# Designing a minibinder against HxlR

The target is the HTH-type transcriptional activator HxlR from Cardiobacterium.

Target sequence: MLHTPCQEEAQLLVDTGFGYTLSLIGGKYKMVILYWLQRQSPTRFNELQRRIGGISYKTLAATLKELERDGLISRTEYPQIPPKVEYALTARGRSLLPVLDAMCAWGRAHREATR

Starting binder sequence: MLTPEEREILLNGLVDYNILFESKGIDIFDVSPETIKKLIKELAEYSGITADIDYDEVYNEFIEMIKQ

The two are predicted to dock like this:
């Protein structure tokens, strides 16, 4: 997809489709959250925190807000006592799964090749 | 004494309350400890937890968790 070489060569990488995707899901936890939600949706906050491991409350809360703001996940509050709050992928969030699957496939292939 | 499973039920419920408070613009650190302890009691009753509860201990664990 680099068949427009002068335009692509003259522009910063941040202005490419790769740069846009990186701006949206960059960082360790966003992609991990999206990948988990494909397997287990909907999920409550503490379940996410437990499955990711090593993520603080504040970091997970902030990351979920960013994903929701960007339209990749949805948050549902249930009117009950006590309340329940759940997170799930949106259609836009699901559209990223082939990208994440490609990352997984590459990692499996190259991790095994090193020993 | 609360089992690890019972403690987790209480902490999960408090997290969901915190998420709800935040959506209403309420900072949990401005909510009185007394109010939080009432929520712990409510969660325990809903969940059928009959063990004696050290409300200070559960409250402090919750606050430490969300500070991180």
């Amino acid at each position: 997809m680099l068949h427009t070489p002068c335009q692509e060569e003259a522009q910063l990488l941040v202005d490419t489709g790769f740069g846009y995707t990186l701006s949206l899901i960059g960082g360790k936890y966003k992609m991990v959250i999206l990948y988990w939600l494909q397997r287990q949706s909907p999920t409550r906050f503490n379940e996410l925190q437990r499955r990711i491991g090593g993520i603080s409350y504040k970091t997970l809360a902030a990351t979920l807000k960013e994903l929701e703001r960007d339209g990749l996940i949805s948050r549902t509050e249930y009117p009950q006592i006590p309340p329940k709050v759940e997170y799930a992928l949106t259609a836009r969030g699901r559209s990223l799964l082939p990208v994440l699957d490609a990352m997984c496939a590459w990692g499996r292939a190259h991790r095994e090749a090193t020993r | 004494m609360l089992t690890p499973e019972e403690r987790e039920i209480l902490l999960n419920g408090l997290v969901d309350y915190n998420i709800l408070f935040e959506s209403k613009g309420i900072d949990i650190f401005d909510v009185s400890p007394e109010t939080i302890k009432k929520l712990i009691k409510e969660l325990a009753e809903y969940s059928g937890i009959t063990a004696d509860i050290d409300y200070d201990e559960v409250y402090n664990e919750f606050i430490e968790m969300i500070k991180q």

Every structure and outcome here is a model's prediction, and none comes from an experiment.

## The target's Phe45 and Asn46 and their surroundings

Trial 1 makes two mutations in the binder's helix 1, Val15Thr and Leu20Ile. Val15 packs against the target's Phe45, Asn46 and Tyr57, and Leu20 against its Pro83. The variant is predicted to gain affinity and becomes the running best. Thr15 leaves Tyr57 but keeps the other contacts and adds a hydrogen bond to Asn46, while Ile20 extends its reach to the target's Glu77 and Val85. Threonine is shaped like valine but carries a hydroxyl, which probably suits a spot between an aromatic ring and an amide. Either mutation could account for the gain.

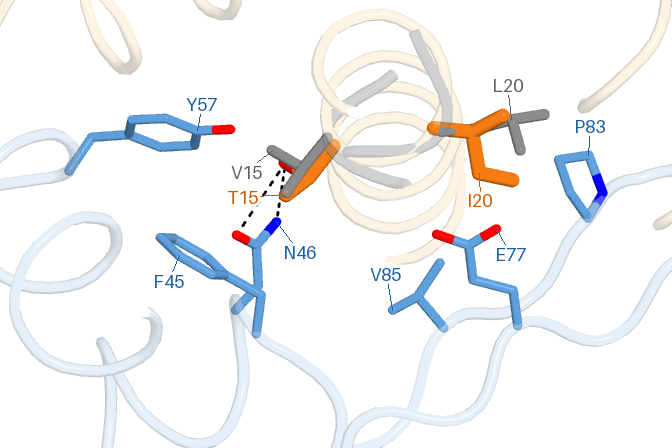
Val15Thr and Leu20Ile near the target's Phe45, Asn46, Pro83 and Val85, with old side chains gray, new ones orange and target residues blue. Throughout, dashed lines are the polar contacts of just the one model drawn; the description keeps to bonds found in a majority of the models.

Trial 2 pairs Gly13Gln in helix 1 with Ile66Tyr in helix 3. Gly13 only grazes the target's Arg44, and Ile66 rests on its Tyr57. Seemingly, the variant's predicted affinity is far lower than that of the running best. Gln13 reaches the target's Pro82 and Tyr66 stays on Tyr57, so the contacts do not explain the drop.

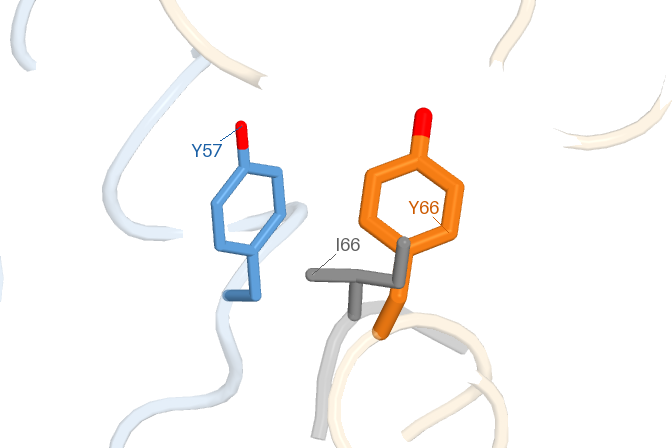
Ile66Tyr beside the target's Tyr57.

Trial 3 tries Glu8Gln and Asn18Tyr, both in helix 1. Glu8 forms a salt bridge with the target's Arg50, close to its like-charged Glu47, and Asn18 hydrogen-bonds to its Tyr57. The modelled interface is plausibly much less stable. Neither new residue makes more than glancing contact, and the binder's Leu11, Thr15 and Asp16 also lose hydrogen bonds. Removing a charge and enlarging a small polar residue may together unsettle the whole helix.

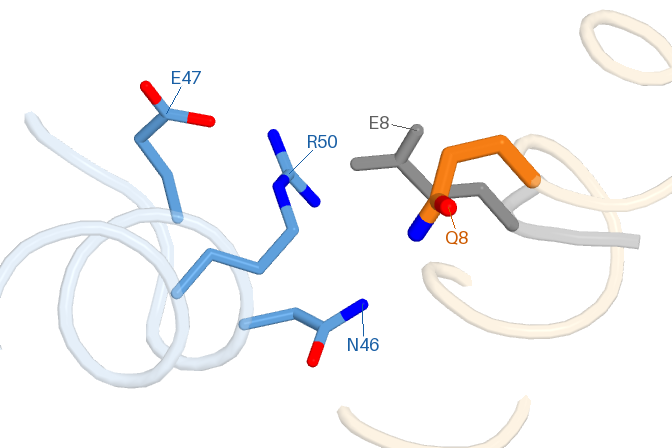
Glu8Gln near the target's Asn46, Glu47 and Arg50.

## Around the target's Arg75 and Tyr57

Trial 4 combines Ser23Arg in helix 1 with Met65Trp in helix 3. Ser23 brushes the target's Arg75 and Glu77, and Met65 lies against its Tyr57. Think of the pair as neutral for predicted binding, so the running best stands. Trp65 spreads over the target's Phe45, Asn46, Gln49 and Tyr57 and hydrogen-bonds to Asn46, while Arg23 lies against Arg75, positive beside positive. A gain and a penalty may cancel, or neither may matter much.

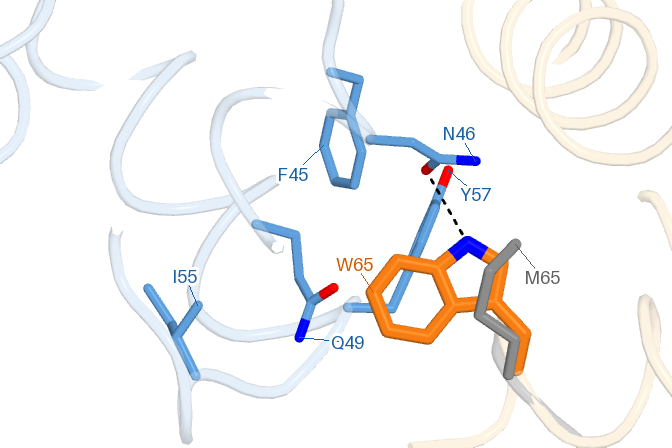
Met65Trp among the target's Phe45, Asn46, Gln49, Ile55 and Tyr57.

Trial 5 tests Ser23Asp with Phe29Glu. Ser23 again has only a light touch on the target's Arg75 and Glu77, and Phe29, in a binder loop, has no lasting target contact. The variant is expected to keep roughly the affinity of the running best and is not adopted. Asp23 bridges to Arg75 but sits near the negative Glu77, and Glu29 stays off the interface. Either charge at position 23 meets a like charge, which may be why neither trial brings a gain.

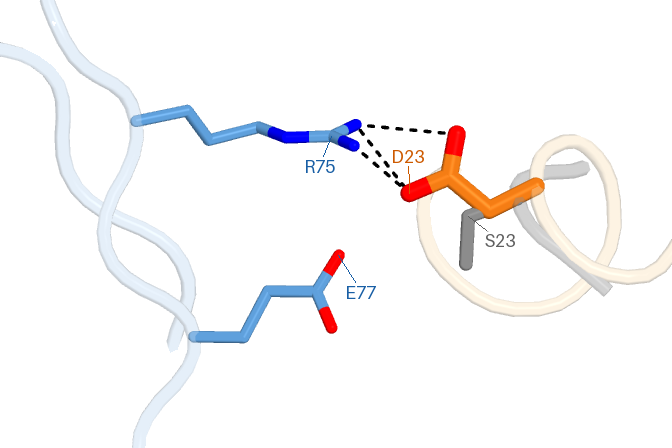
Ser23Asp near the target's Arg75 and Glu77.

Trial 6 introduces Thr15Asp and Lys67Pro. Thr15 packs on the target's Phe45 and Asn46 and hydrogen-bonds to the latter, while Lys67, in helix 3, skims its Lys58. Predicted affinity appears far lower than that of the running best. The variant cannot be placed reliably on the target, so there are no new contacts to read. A charge pressed against Phe45 could be costly, and so could a proline, which tends to break helices.

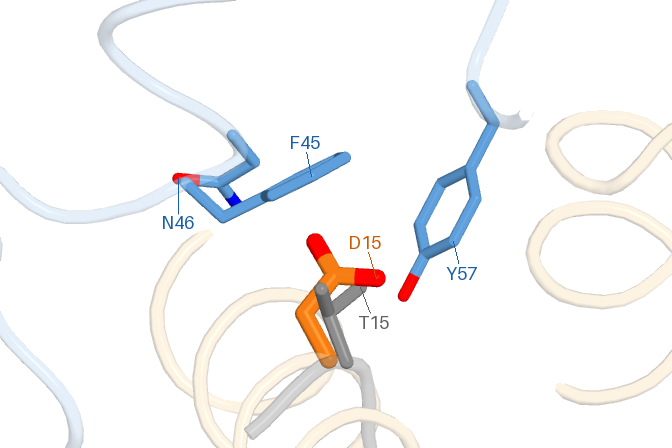
Thr15Asp with the target's Phe45, Asn46 and Tyr57.

## Helix 1 along the target's strands and loops

Trial 7 makes Asn12Asp and Ile19Leu in helix 1. Asn12 packs against and hydrogen-bonds to the target's Asn46, and Ile19 touches its Phe45, Arg75 and Val85. The modelled interface is plausibly more stable, and both mutations join the running best. Asp12 keeps the bond to Asn46 and adds a salt bridge to the target's Arg50 and a backbone hydrogen bond with its Arg44. Leu19 stays on Phe45 and Val85 and makes a backbone hydrogen bond with Arg75, while the binder's Glu22 gains a bond to the target's Tyr57. An acid likely suits the arginines, and leucine may fit the hydrophobic patch better, but their shares cannot be separated.

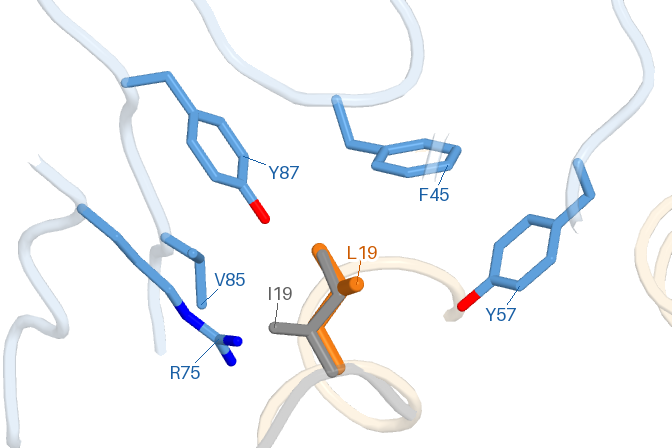
Ile19Leu among the target's Phe45, Tyr57, Arg75, Val85 and Tyr87.

Trial 8 pairs Asp16Tyr in helix 1 with Tyr46Asp in helix 2. Asp16 forms a salt bridge with the target's Arg44, packs on its Lys84 and Val85, and hydrogen-bonds to the Val85 backbone. The binder's Tyr46 covers the target's Ile81 and Pro82. Think of this as a large downgrade to predicted binding. No dependable bound arrangement emerges. Tyrosine cannot replace the charge of Asp16, and aspartate offers the target's loop little nonpolar surface, so both mutations are suspects.

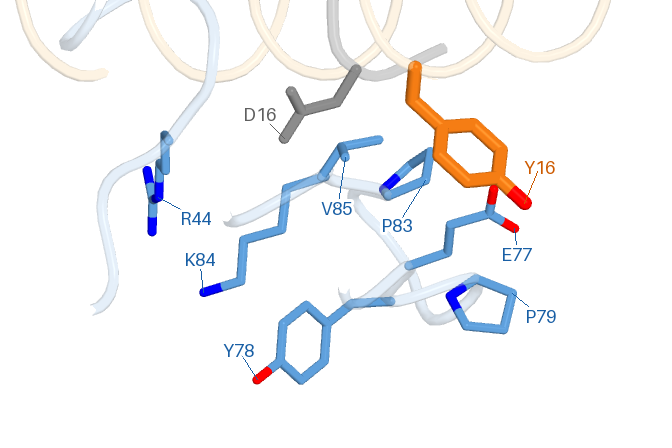
Asp16Tyr near the target's Arg44, Pro83, Lys84 and Val85.

Trial 9 repeats Tyr46Asp, this time with Ile20Leu. The binder's Tyr46 lies on the target's Ile81 and Pro82, and Ile20 on its Glu77, Pro83 and Val85. The variant is predicted to keep about the same affinity, and the running best is unchanged. Asp46 still touches Pro82, and Leu20 gives up only Val85. Both positions seem forgiving, which points to Asp16Tyr as the likelier cause of the loss in trial 8.

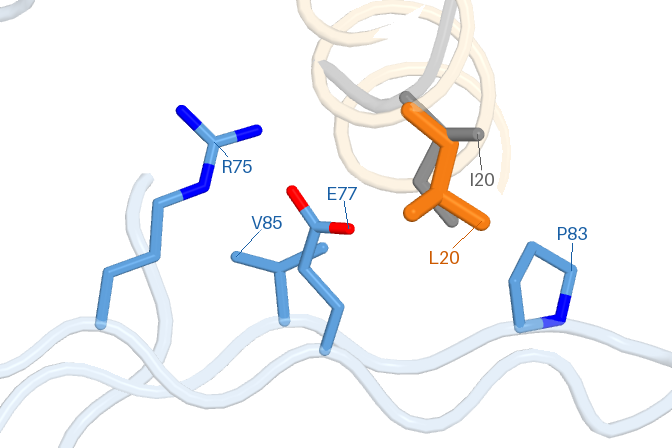
Ile20Leu near the target's Arg75, Glu77, Pro83 and Val85.

Trial 10 brings Thr15Phe and Tyr17Trp to helix 1. Thr15 sits against the target's Phe45 and Asn46, and Tyr17 against its Pro82 and Pro83. Seemingly, the variant's computed affinity is far below that of the running best. Phe15 moves onto the target's Tyr57 and has no hydroxyl to offer Asn46, while Trp17 trades Pro82 for the target's Pro79. The binder's Leu11 and Asp12 lose backbone hydrogen bonds too, suggesting that the added bulk shifts the helix.

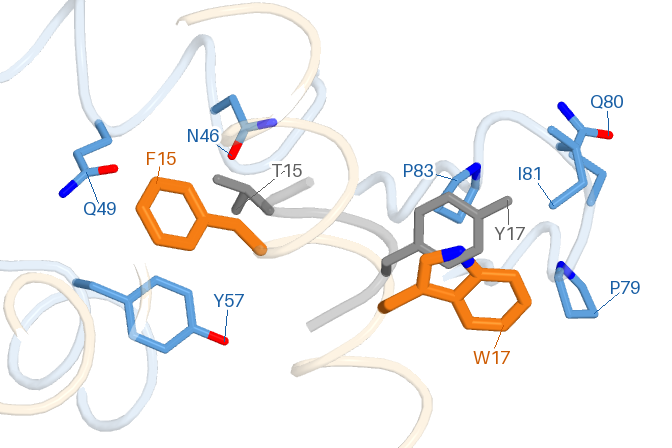
Thr15Phe and Tyr17Trp near the target's Asn46, Tyr57, Pro79 and Pro83.

## The target's Arg50 and Tyr57

Trial 11 combines Asp12Asn with Ile66Pro. Asp12 bonds with the target's Arg44, Asn46 and Arg50, and Ile66 rests on its Tyr57. The predicted interface is plausibly far less stable. Asn12 keeps only the hydrogen bond to Asn46, and Pro66 still touches Tyr57. The lost salt bridge probably costs something, but proline may also distort helix 3.

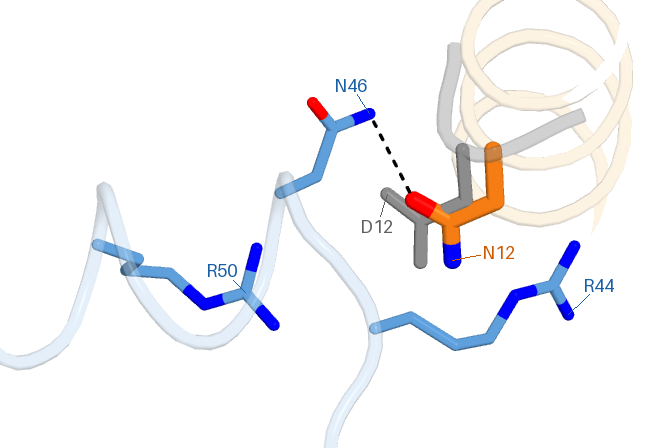
Asp12Asn near the target's Arg44, Asn46 and Arg50.

Trial 12 changes the same positions with Asp12Tyr and Ile66Leu. At stake again are the bonds from Asp12 to the target's Arg44, Asn46 and Arg50, and the contact of Ile66 with its Tyr57. Think of the pair as a downgrade to predicted binding, though a smaller one than in trial 11. Tyr12 merely packs on Asn46, and Leu66 stays on Tyr57. Since the mutation at 66 is conservative, the missing polar bonds at 12 are the more likely cause.

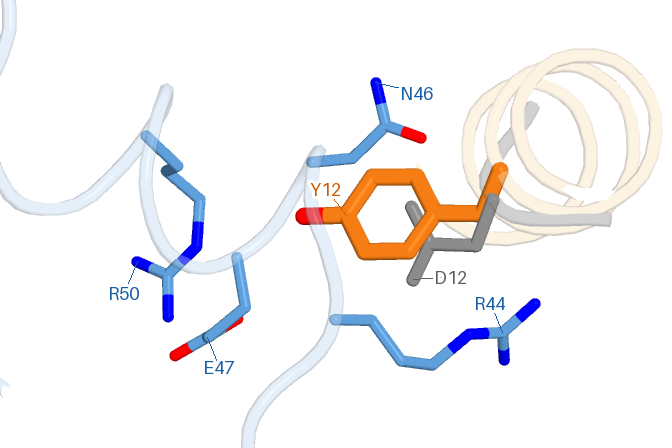
Asp12Tyr near the target's Arg44, Asn46, Glu47 and Arg50.

Trial 13 tries Phe21Leu in helix 1 with Ile66Val. Phe21 has no persistent target contact, and Ile66 packs on the target's Tyr57. The variant is expected to gain affinity and becomes the running best. Leu21 also stays off the target, and Val66 remains on Tyr57. Elsewhere, the binder's Ile20 reaches the target's Pro79 and Leu39 reaches its Pro83. Some contacts go, including the salt bridge from the binder's Glu8 to Arg50 and the backbone bond from Asp12 to Arg44. The smaller side chains may let the helices settle differently, but the contacts give no clear explanation.

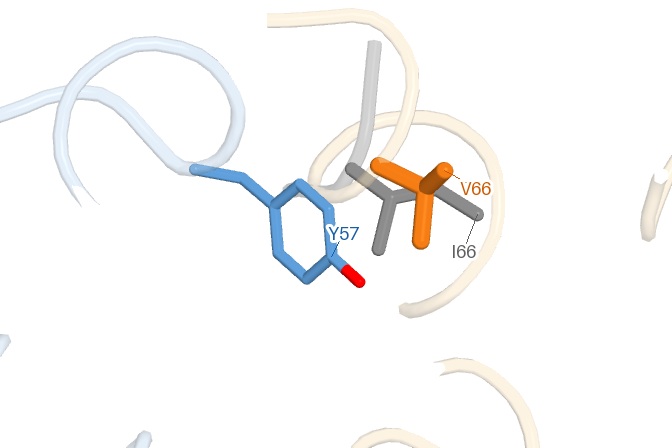
Ile66Val beside the target's Tyr57.

## The target's Phe45 and Val85, and the binder's periphery

Trial 14 pairs Leu19Tyr with Glu42Lys in helix 2. Leu19 packs on the target's Phe45 and Val85 and has a backbone hydrogen bond with its Arg75, while Glu42 hardly reaches its Ile81. Predicted affinity seems far lower than that of the running best. The bound position becomes uncertain. A large ring with a hydroxyl may not fit where leucine sits, although the charge reversal at 42 cannot be ruled out.

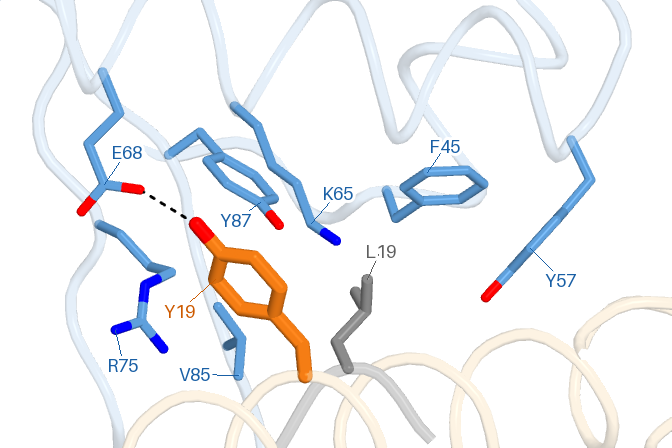
Leu19Tyr with the target's Phe45, Tyr57, Arg75, Val85 and Tyr87.

Trial 15 tests Asp12Asn with Leu19Phe. Asp12 bonds to the target's Asn46 and Arg50, and Leu19 lies on its Phe45 and Val85. The modelled interface is plausibly much less stable. Asn12 loses the salt bridge. Phe19 keeps Phe45 but leaves Val85 for the target's Tyr57 and Ala61, and the binder's Glu22 loses its bond to Tyr57. Both the missing charge and the displaced packing may contribute.

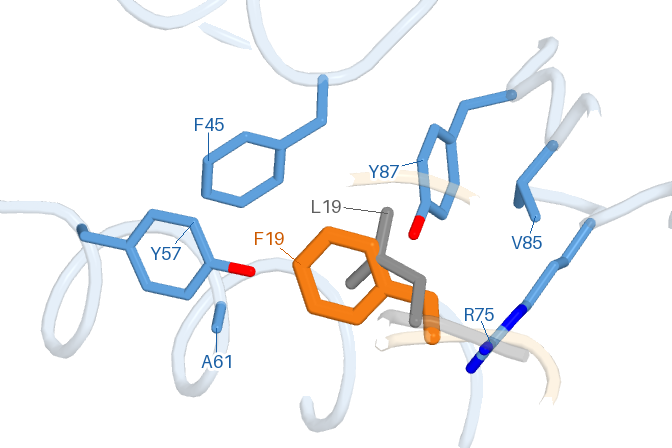
Leu19Phe among the target's Phe45, Tyr57, Ala61, Arg75 and Val85.

Trial 16 makes Pro4Lys in helix 1 and Ile63Met in helix 3. Neither original residue is in steady contact with the target. Think of these mutations as neutral for predicted binding, and neither is carried forward. Lys4 and Met63 stay clear of the target as well, which probably explains the small effect.

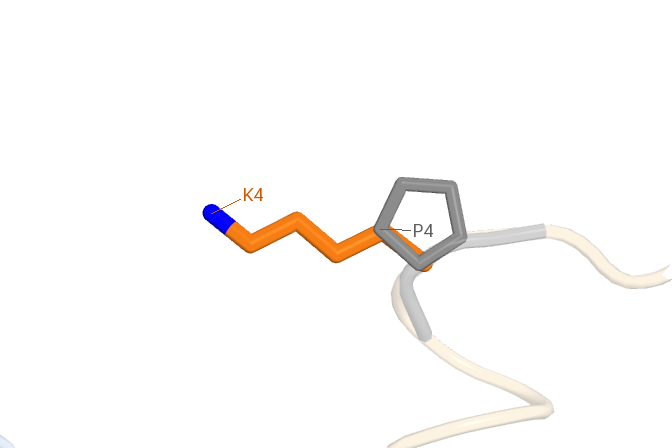
Pro4Lys, with no target residue near enough to be drawn.

Trial 17 combines Asp16Trp and Leu19Met. Asp16 holds the target's Arg44 and the backbone of its Val85, and Leu19 packs on its Phe45 and Val85. The variant is predicted to lose a great deal of affinity. It has no trustworthy placement on the target. Methionine is a fairly mild substitute for leucine, so suspicion falls more on tryptophan, which is bulky and uncharged like the tyrosine in trial 8.

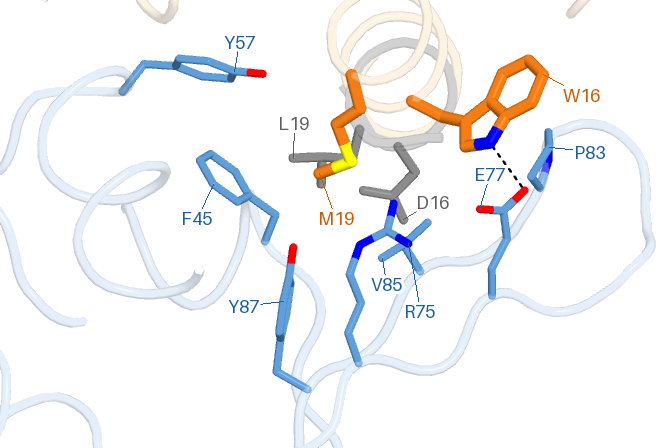
Asp16Trp and Leu19Met near the target's Phe45, Arg75, Pro83 and Val85.

Trial 18 tries Leu11Val and Leu19Val in helix 1. Leu11 has a backbone hydrogen bond with the target's Asn46, and Leu19 rests on its Phe45 and Val85. Seemingly, computed affinity is far lower than that of the running best. Val11 loses steady contact, while Val19 keeps its partners and adds the target's Tyr57. Valine is shorter than leucine and less suited to helices, so the pair may loosen the packing or weaken helix 1.

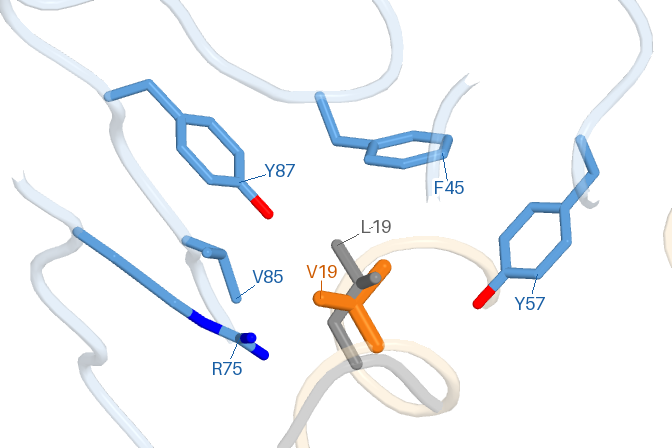
Leu19Val among the target's Phe45, Tyr57, Arg75, Val85 and Tyr87.

Trial 19 pairs Asp16Tyr with Glu22Asp. Asp16 links to the target's Arg44 and Val85, and Glu22 hydrogen-bonds to its Tyr57. The predicted interface is plausibly far less stable. Again no convincing bound arrangement is found. The shorter Asp22 might fall short of Tyr57, but every variant with an aromatic residue at 16 fares this way whatever its other mutation, which implicates position 16.

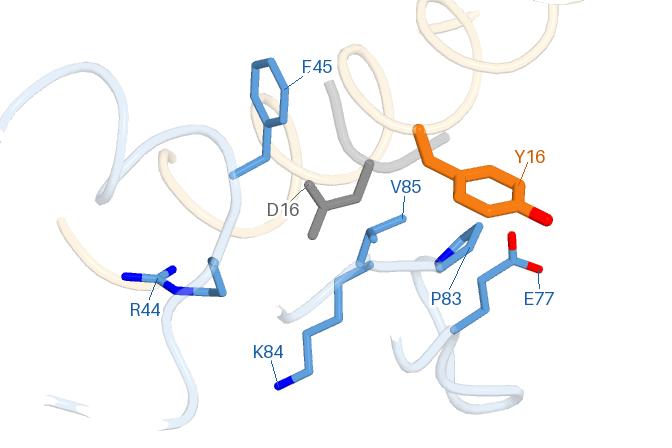
Asp16Tyr near the target's Arg44, Phe45, Lys84 and Val85.

## The whole interface

The best design overall comes from trial 13 and carries Asn12Asp, Val15Thr, Ile19Leu, Leu20Ile, Phe21Leu and Ile66Val. Its predicted binding is far better than that of the starting design, and its interface is modelled with confidence.

Final binder sequence: MLTPEEREILLDGLTDYNLILESKGIDIFDVSPETIKKLIKELAEYSGITADIDYDEVYNEFIEMVKQ

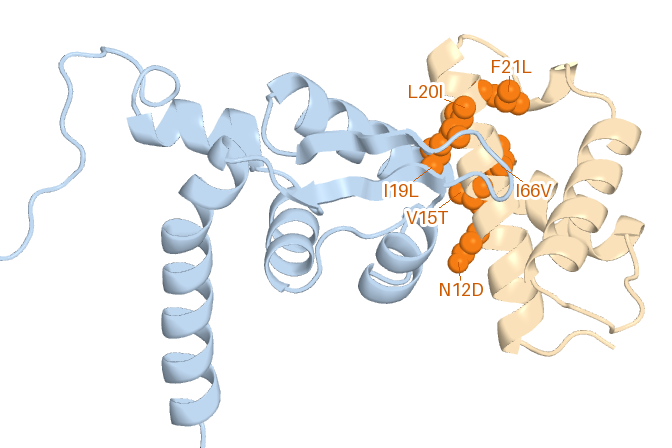
The whole final complex, with the target pale blue, the binder pale orange and side chains that differ from the start as orange spheres.

The predictions favor an interface carried by binder positions 12, 15, 16 and 19 on helix 1, though each was only ever changed alongside another position. They favor aspartate at 12, pairing with the target's Asn46 and Arg50, and aspartate at 16, holding its Arg44 and the Val85 backbone. Position 15 appears to want a small residue such as threonine, which packs on the target's Phe45 while bonding to Asn46. Position 19 does best with leucine, set against Phe45 and Val85.

Around that core, the favored design offers the target's Tyr57 hydrogen bonds from Asn18 and Glu22 and a compact nonpolar contact from Val66. The binder's Tyr17, Ile20, Leu39, Leu43 and Tyr46 cover the target's proline-rich loop. Binder positions 4, 20, 23, 29, 46, 63 and 65 seem tolerant of the mutations tried.

The predictions disfavor variants that remove the charge at 12 or 16, put aromatic rings at 15, 16 or 19, place an acid at 15, shorten the leucines at 11 and 19 together, or insert proline near the end of helix 3.